# Side-chain preferences of a minibinder against a TipAS domain

The target is a TipAS antibiotic-recognition domain-containing protein from the Terrabacteria group.

Target sequence: MEQQIELLTLKKERLESLINFAESIREMEINNMEFTAFDKKKIDNYKKQAKAFWGDTEAFKEFQEKTRNISEVSIINQQLMMIFAAFGKIKSDNYDSKEAQTLVKKLQDFITNHFYHCSNDILLSLGKMYMDDSDFTQNIDGFAGEGTALFVNKAIECYCQ

Starting minibinder: SEEERRRLRRGRRLARRILRPFSRRSPMARKYARRLERFLRSSDPRSPEIFLALAIHAIIFAIWEISQ

The two are predicted to dock like this:
Amino acid sequence: MEQQIELLTLKKERLESLINFAESIREMEINNMEFTAFDKKKIDNYKKQAKAFWGDTEAFKEFQEKTRNISEVSIINQQLMMIFAAFGKIKSDNYDSKEAQTLVKKLQDFITNHFYHCSNDILLSLGKMYMDDSDFTQNIDGFAGEGTALFVNKAIECYCQ
Amino acid sequence: SEEERRRLRRGRRLARRILRPFSRRSPMARKYARRLERFLRSSDPRSPEIFLALAIHAIIFAIWEISQ
């Protein structure tokens, strides 16, 4: 009985966290993208997190260039797209390789750290959406190279087995 | 089951609540909101968490494309 209540409570808390985050992003972009300066302390904090995540790599130098004067959400978005770019660089290899599986974990951890708790069930659904819808696919493949979204989905399917 | 269908309808309503004001904001936001609605109908996810996660990613991708 108490284990069932605890599981249901955890699921409720995760759902509430997802709702709150989605409403926060929506409110931020509706109110802020066109009209207000962003909180510099939050931007600096996200850039510190990006440096820790990417280190002093060429990817981080590109990140700094592209995020010079953009929103908090755009900073997080750039980091997400850089993960897709990393998949693109190895998409000719096997999707079950250590490198590919490490990138899937990196993607899942990134989403969990910045958006919401990304369970394997959520991750599986994201992989399908990335590959199956032409606009999502073209966004990823246009940034990271043709065939990247398909590779990401296959790597996710392998990871969640 | 009827209970499962009710949960799916609730998840779809929540996703639409999040997306509706955003889709009014720009043609790009409307584009991704429509694509998410199509995907949700064809895939039939079984959890409100999945509906909301996908709605968040529709918003994220729309913001990315607008910022390009």
């Amino acid at each position: 009985m108490e284990q069932q209540i605890e599981l249901l409570t955890l699921k409720k808390e995760r759902l509430e966290s997802l709702i709150n985050f989605a409403e926060s992003i929506r409110e931020m972009e509706i109110n802020n993208m066109e009209f207000t300066a962003f909180d510099k302390k939050k931007i600096d904090n996200y850039k510190k997190q990006a440096k820790a995540f990417w280190g002093d790599t060429e990817a981080f130098k590109e990140f700094q260039e592209k995020t010079r004067n953009i929103s908090e959400v755009s900073i997080i978005n750039q980091q997400l797209m850089m993960i897709f770019a990393a998949f693109g660089k190895i998409k000719s290899d096997n999707y079950d390789s250590k490198e590919a599986q490490t990138l899937v974990k990196k993607l899942q951890d990134f989403i969990t750290n910045h958006f919401y708790h990304c369970s394997n069930d959520i991750l599986l659904s994201l992989g399908k959406m990335y590959m199956d819808d032409s606009d999502f696919t073209q966004n990823i493949d246009g940034f990271a190279g043709e065939g990247t979204a398909l590779f990401v989905n296959k790597a996710i399917e392998c990871y969640c087995q | 089951s009827e209970e499962e269908r009710r949960r799916l309808r609730r998840g779809r309503r929540l996703a639409r609540r999040i997306l509706r004001p955003f889709s009014r904001r720009s043609p790009m936001a409307r584009k991704y909101a429509r694509r998410l609605e199509r995907f949700l109908r064809s895939s039939d996810p079984r959890s409100p968490e999945i509906f909301l996660a996908l709605a968040i990613h529709a918003i994220i991708f729309a913001i990315w494309e607008i910022s390009q």

All structures, and every gain, loss or tie described here, are computational estimates rather than measurements.

## Helix 3 and its neighbors

Round 1 edits the starting design, the initial template, with Phe39→Ala and Glu49→Val. The binder's Phe39, in helix 2, rests on the target's Lys128, Met129 and Asp132, while Glu49, in helix 3, touches the target's Leu18. The pair is predicted to weaken binding and is dropped. No reliable pose emerges, but losing the broad aromatic surface of Phe39 is a plausible cost.

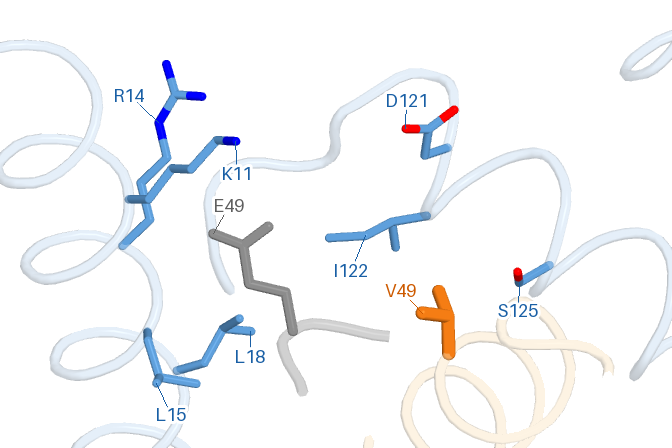
Glu49→Val is laid onto the template's pose near the target's Leu15, Leu18 and Ile122, with the old side chain gray, the new one orange and target residues blue. Only one of the repeated predictions is pictured each time, with dashes for its possible hydrogen bonds; the text counts only contacts that most of the models share.

Round 2 combines Glu49→Arg with Leu52→Glu, replacing a helix 3 leucine that lies against the target's Leu15, Leu18 and Ile19. The calculation strongly disfavors the variant and cannot place it with confidence. A carboxylate would be poorly solvated among these aliphatic side chains, though the charge reversal at 49 may also contribute.

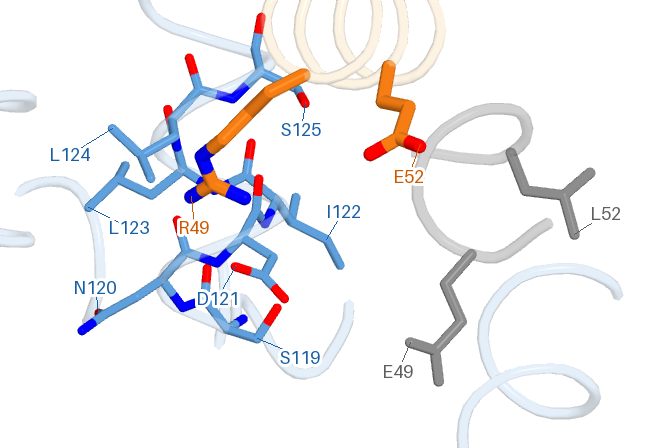
Glu49→Arg and Leu52→Glu are superimposed on the template's pose, with the target's Asp121, Ile122 and Ser125.

Round 3 makes Ala58→Val and Ile60→Leu in helix 3. Ala58 grazes the target's Phe136; Ile60 contacts the target's Phe115 and hydrogen-bonds through its backbone to Asn77. This design underperforms in silico, and its pose is uncertain. Both edits preserve hydrophobicity, so shape is the likelier problem.

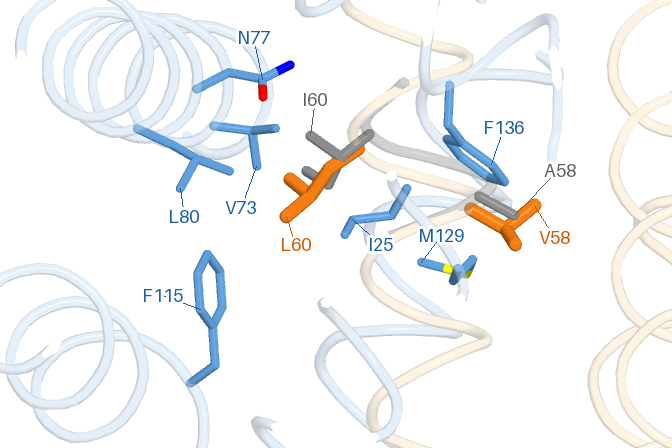
Ile60→Leu and Ala58→Val are shown with the target's Asn77, Phe115 and Phe136.

Round 4 joins Glu49→Arg to Ala53→Arg and Leu54→Asn. In the template, Ala53 sits against the target's Tyr116 and Ile122, and Leu54 against its Ser125, Leu126 and Met129. Predicted binding is much worse, with no dependable pose. Arginine probably cannot fit the space an alanine fills, and asparagine brings a polar amide to a largely nonpolar patch.

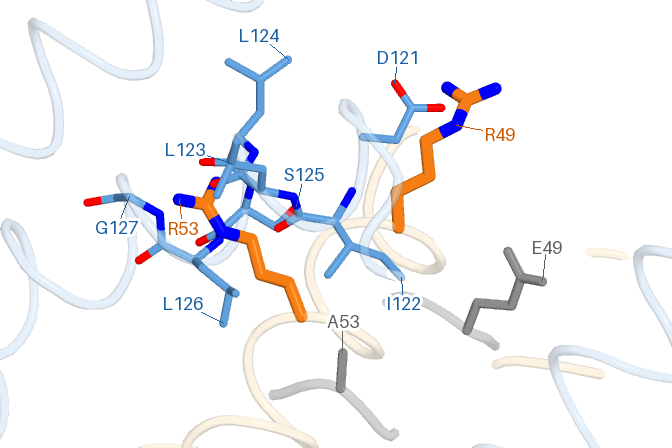
Ala53→Arg and Glu49→Arg are laid onto the template's pose beside the target's Asp121, Ile122 and Leu126.

Round 5 introduces Glu49→Phe, Ala58→Leu and Ser67→Ala, the last at a residue that only brushes the target's Ser74. The combination is heavily disfavored by the calculation. Its contacts cannot be assigned, but added bulk at 49 or 58 could prevent helix 3 from seating.

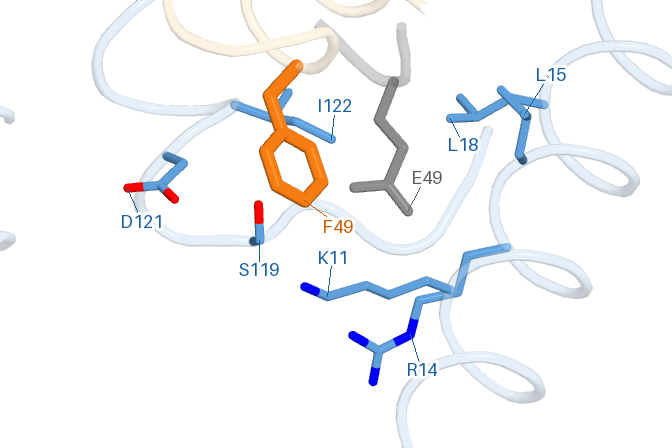
Glu49→Phe is overlaid on the template's pose among the target's Leu15, Leu18 and Ile122.

Round 6 pairs Glu49→Phe with His57→Phe. This helix 3 histidine nestles among the target's Ile111, Tyr116 and Leu126 and hydrogen-bonds to its Tyr116 and Tyr130. The edits are predicted to weaken binding greatly, and the complex is poorly defined. Phenylalanine lacks the ring nitrogens for those bonds, although Phe49 was also present in the previous large loss.

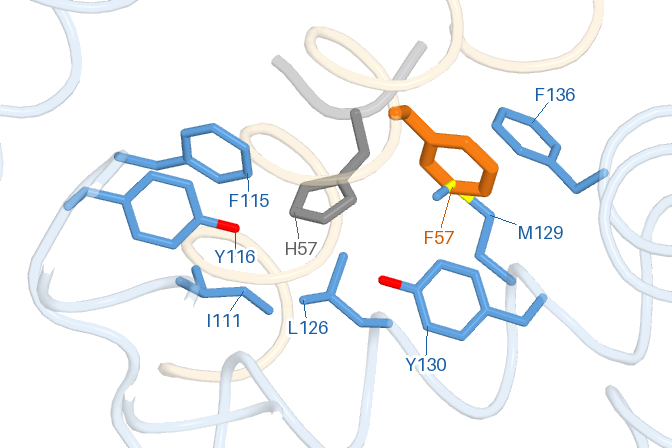
His57→Phe is placed on the template's pose near the target's Ile111, Tyr116, Leu126 and Tyr130.

Round 7 tests Ile18→Leu and Phe61→Met. The binder's Ile18, in helix 1, touches the target's Ala22, while Phe61, in helix 3, is surrounded by the target's Phe84, Tyr130, Phe136, Asn139 and Ile140. The variant is predicted to bind worse and yields no trustworthy pose. Flexible methionine may be a poor substitute for a flat ring in this aromatic pocket.

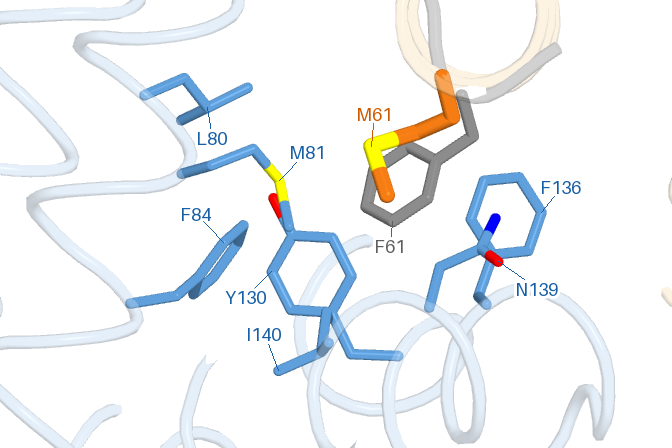
Phe61→Met is shown among the target's Phe84, Tyr130, Phe136 and Ile140.

Round 8 brings Phe39→Asp, His57→Tyr and Ile60→Arg to positions facing the target's Met129, Tyr116 and Phe115, respectively. It underperforms badly in silico, without a credible binding geometry. Any of the three could be responsible: two replace nonpolar contacts with charges, and tyrosine may be too long for the histidine's site.

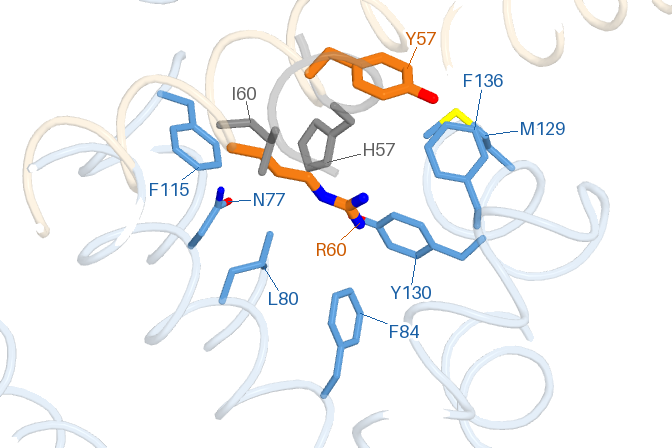
His57→Tyr and Ile60→Arg are laid onto the template's pose with the target's Asn77, Phe115 and Tyr130.

Round 9 makes Ile56→Val and Glu65→Ser in helix 3. Ile56 contacts the target's Leu18, Phe21, Ala22 and Tyr116, and Glu65 hydrogen-bonds to its Asn139. The calculation disfavors the pair and leaves the pose unresolved. The shorter side chains may underfill the hydrophobic site or fall short of the hydrogen bond.

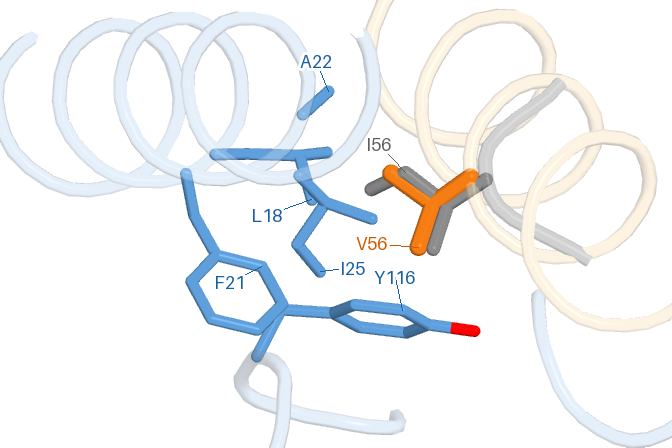
Ile56→Val is shown beside the target's Leu18, Phe21, Ala22 and Tyr116.

## The acidic rim and the adjoining hydrophobic patches

Round 10 combines Arg35→Asn in helix 2 with Ile63→Arg in helix 3. Arg35 lies along the target's Asp133 and forms a salt bridge with its Asp135; Ile63 touches the target's Glu29, Met33 and Val73. The design is predicted to bind better and becomes the template.

Asn35 hydrogen-bonds to the target's Ser134 and Asp135, including the latter's backbone, and touches its Phe136. Arg63 forms a salt bridge with the target's Glu29. A compact amide seems to suit the target's loop, and a positive charge complements the glutamate, but neither edit is tested alone. The gain comes even though the binder's Trp64 exchanges its hydrogen bond to the target's Asn139 for simple packing.

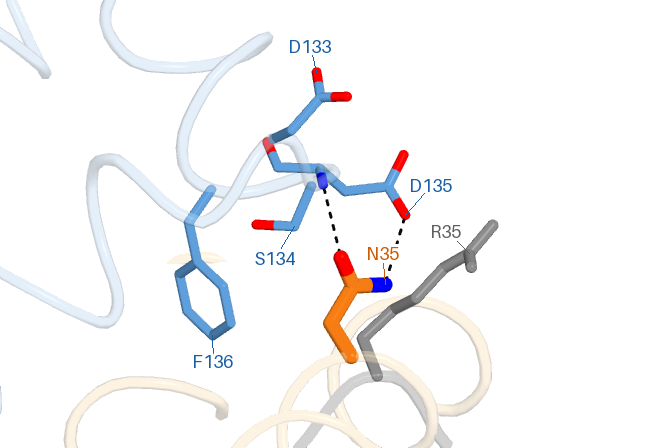
Arg35→Asn is shown against the target's Asp133, Ser134, Asp135 and Phe136.

Round 11 applies Phe39→Met and Ile56→Lys to this template, where Phe39 still covers the target's Lys128, Met129 and Asp132, and Ile56 meets its Phe21, Ala22 and Tyr116. Binding is predicted to weaken, so the template stands. Met39 makes no lasting contact, and Lys56 lies against the target's Ile25 and Tyr116. The pose shifts, and the binder's Tyr32 loses its hydrogen bond to the target's Asn139. Giving up either hydrophobic anchor could explain the movement.

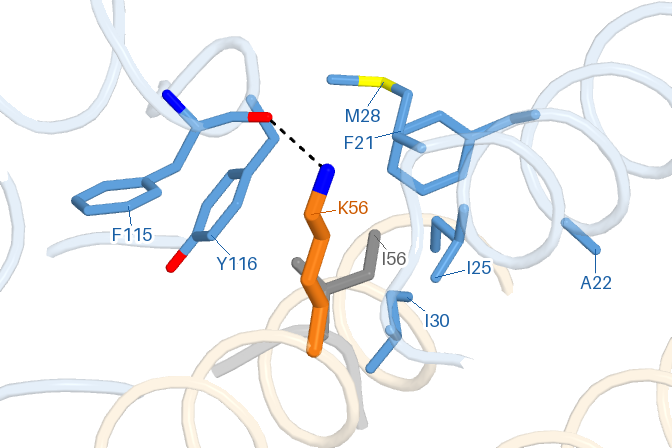
Ile56→Lys is shown with the target's Phe21, Ala22, Ile25 and Tyr116.

Round 12 makes Arg7→His and Phe22→Tyr in helix 1, together with Ile60→Val. Arg7 has no stable partner, Phe22 touches the target's Glu29, and Ile60 its Phe115. Predicted binding is essentially unchanged, and the edits are not kept. His7 remains free, while Tyr22 and Val60 retain the old contacts. These conservative replacements appear tolerated, with valine preserving the branched, nonpolar character of isoleucine.

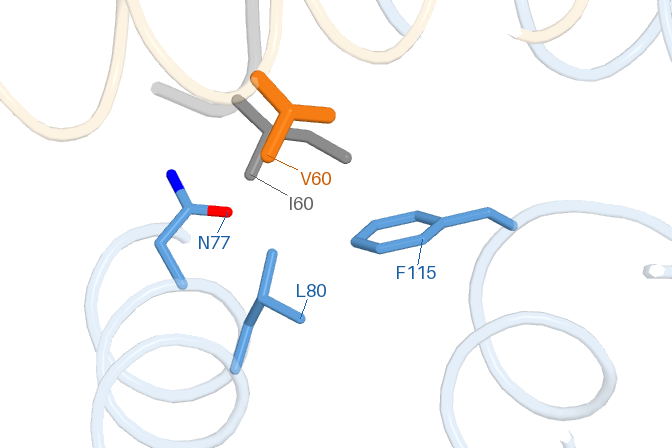
Ile60→Val is shown near the target's Asn77, Leu80 and Phe115.

Round 13 changes adjacent helix 2 residues with Arg38→Lys and Phe39→Ile. Beside the Phe39 patch, Arg38 forms a salt bridge with the target's Asp132 and hydrogen-bonds to the backbone of its Asp132 and Asp133. The variant is strongly disfavored by the calculation and has no reliable pose. Lysine keeps the charge but offers less scope for simultaneous hydrogen bonds, and isoleucine may not reproduce the ring's flat contact.

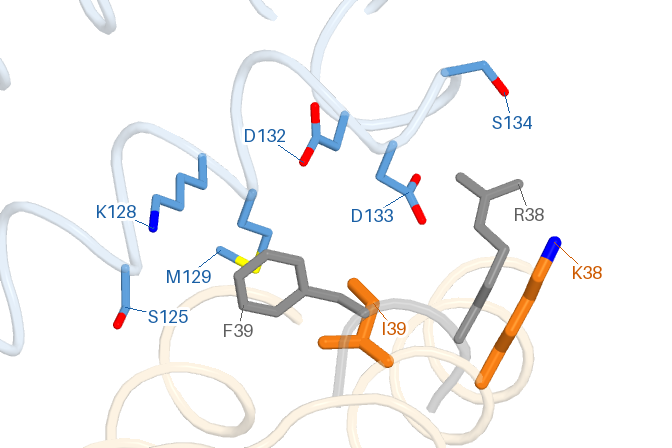
Phe39→Ile and Arg38→Lys are shown with the target's Lys128, Met129, Asp132 and Asp133.

Round 14 makes Ala53→Ile, facing the target's Tyr116 and Ile122, and Ala58→Gly, at the edge of its Phe136. The pair is predicted to bind far worse, and its placement is uncertain. Isoleucine may overfill position 53, as arginine may have done, while glycine tends to destabilize helices. Since larger and smaller replacements at 58 both appear in losing designs, crowding cannot be the whole explanation there.

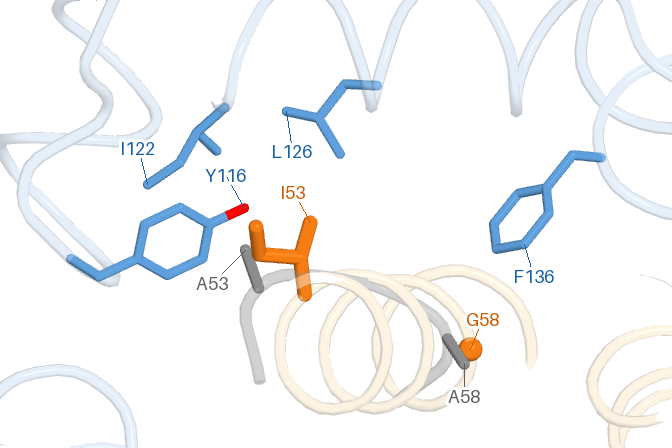
Ala53→Ile and Ala58→Gly are shown with the target's Tyr116, Ile122, Leu126 and Phe136.

## Helices 1 and 2 and the interface margins

Round 15 combines Ile18→Leu, Lys31→Arg and Ile66→Glu. The binder's Ile18 touches the target's Ala22, Lys31 in helix 2 pairs with the target's Asp135, and Ile66 in helix 3 has no persistent contact in this template. The variant outperforms in silico, and all three edits are carried forward.

Leu18 reaches the target's Ile25 and Arg26 as well as Ala22, Arg31 preserves the salt bridge, and Glu66 stays clear of the target. The binder's Arg25 also gains a salt bridge to the target's Glu29, though Asn35 loses its bond to the target's backbone. Broader packing by leucine may help, but the credit is shared. Its presence here makes Phe61→Met the likelier liability in round 7.

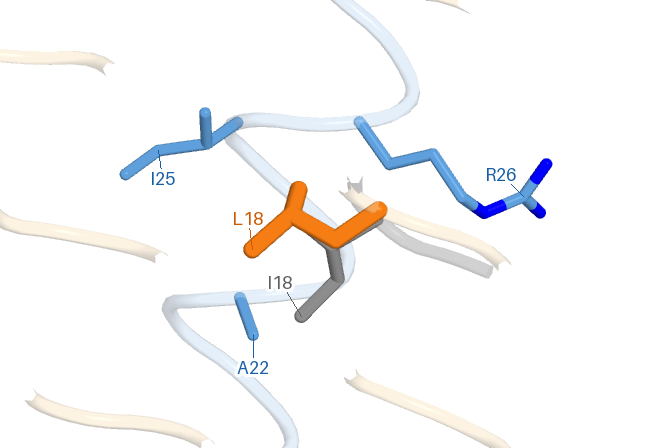
Ile18→Leu is shown against the target's Ala22, Ile25 and Arg26.

Round 16 makes Phe22→Leu and Tyr32→Ser. Phe22 now only skims the target's Glu29, whereas Tyr32, in helix 2, lies on the target's Asp135 and Phe136 and hydrogen-bonds to its Asn139 and the Asp135 backbone. A large loss of binding is predicted, with no well-defined complex. Serine has a hydroxyl but neither the reach nor the surface of tyrosine, making it the more probable cause.

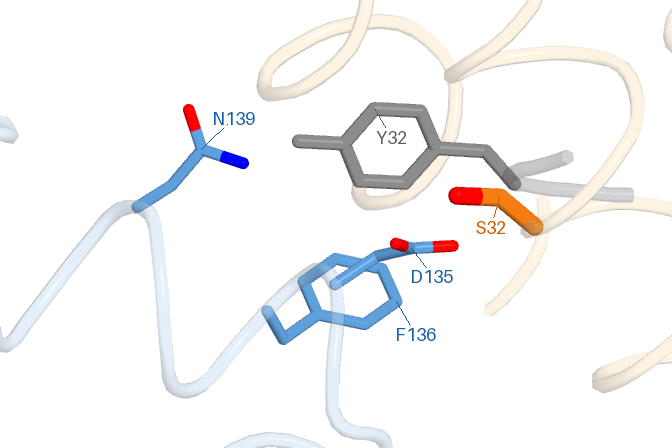
Tyr32→Ser is shown beside the target's Asp135, Phe136 and Asn139.

Round 17 trims two side chains with Leu36→Ala in helix 2 and Phe51→Val in helix 3. Leu36 makes glancing contact with the target's Met129 and Phe136, and Phe51 has no regular target partner. The calculation favors this design, which becomes the template. Ala36 remains marginal and Val51 uninvolved. Elsewhere, the binder's Ile50 regains the target's Asp121, while His57 stops packing against the target's Tyr130. These contacts do not explain the gain; the binder's own helices may settle differently.

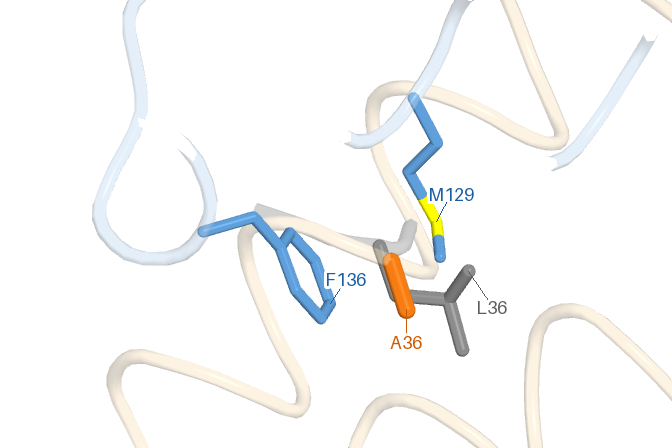
Leu36→Ala is shown near the target's Met129 and Phe136.

Round 18 pairs Pro21→Ala, at a helix 1 position with no consistent target contact, with Tyr32→Ile. Tyr32 still covers the target's Asp135 and Phe136 and bonds to its Asn139. The edits are predicted to weaken binding and are discarded. Ala21 just reaches the target's Arg26 and Ile30. Ile32 keeps only Asp135, and the binder's Asn35 loses its packing on the target's Ser134, Asp135 and Phe136. Together with round 16, this suggests that tyrosine helps hold helix 2 in place.

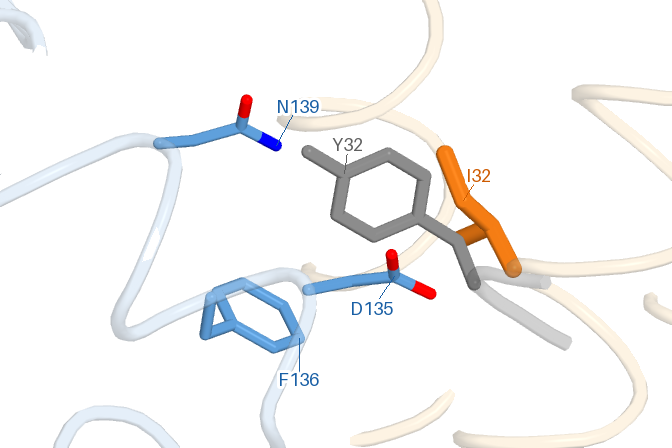
Tyr32→Ile is shown with the target's Asp135, Phe136 and Asn139.

Round 19 makes Arg7→Asn, Phe39→Met and Glu49→Arg. In this template Arg7 touches the target's Leu15, Phe39 spans its Lys128, Met129 and Asp132, and Glu49 contacts its Leu15, Leu18 and Ile122. The variant underperforms by a wide margin in silico and is rejected. Asn7 loses contact, Met39 retains only Met129, and Arg49 scarcely reaches Ile122. The pose moves, and the binder's Arg38 loses its salt bridge to the target's Asp132. Reduced packing at all three sites may contribute.

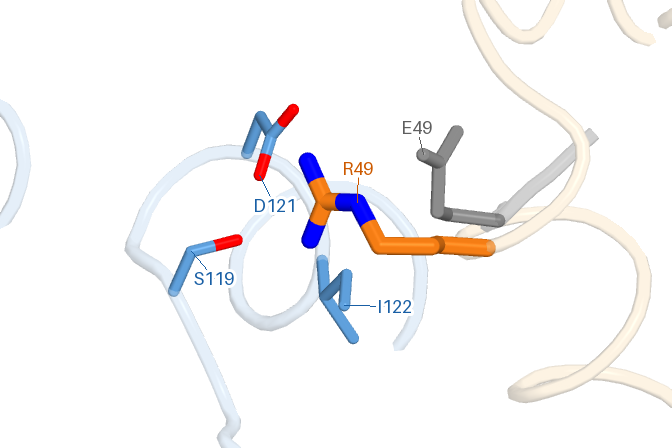
Glu49→Arg is shown near the target's Ser119, Asp121 and Ile122, with the template laid onto the new pose.

## The resulting interface

The best design is the template from round 17, carrying Ile18→Leu, Lys31→Arg, Arg35→Asn, Leu36→Ala, Phe51→Val, Ile63→Arg and Ile66→Glu. It is predicted to bind far better than the starting design, and its interface is modelled with confidence.

Final sequence: SEEERRRLRRGRRLARRLLRPFSRRSPMARRYARNAERFLRSSDPRSPEIVLALAIHAIIFARWEESQ

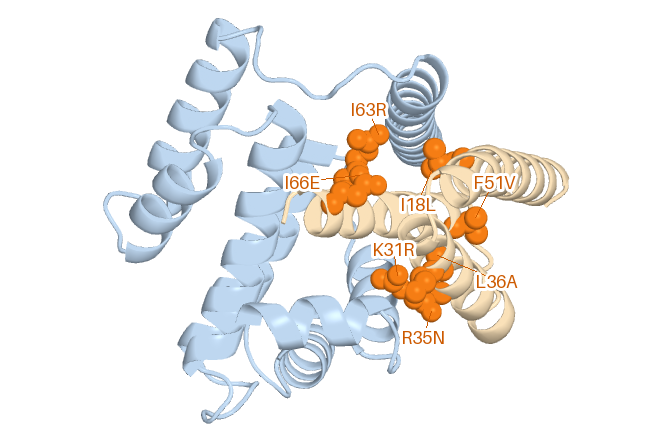
The whole final complex shows the target in pale blue, the binder in pale orange and the side chains that differ from the start as orange spheres.

Because every round combines edits, preferences at individual positions remain inferences. The predictions favor a largely hydrophobic helix 3, with Leu52, Leu54 and Ile56 on nonpolar target surfaces, isoleucine or valine at 60, and alanine at 53 and 58. They also favor keeping His57 bonded to the target's Tyr116 and Phe61 in its aromatic pocket. Trp64, never edited, covers the target's Met81 and Phe143. Every design replacing Glu49 fares worse, although each has other plausible faults.

In helix 2, the calculations favor the rings of Tyr32 and Phe39, a short hydrogen-bonding side chain at 35, and arginines at 31 and 38 facing the target's Asp135 and Asp132. Binder arginines at 25 and 63 complement the target's Glu29, while leucine at 18 extends the packing of helix 1. The predictions argue against placing charges on the hydrophobic patches, enlarging Ala53 or removing the aromatic anchors, and they place the gains around the margins of a preserved core.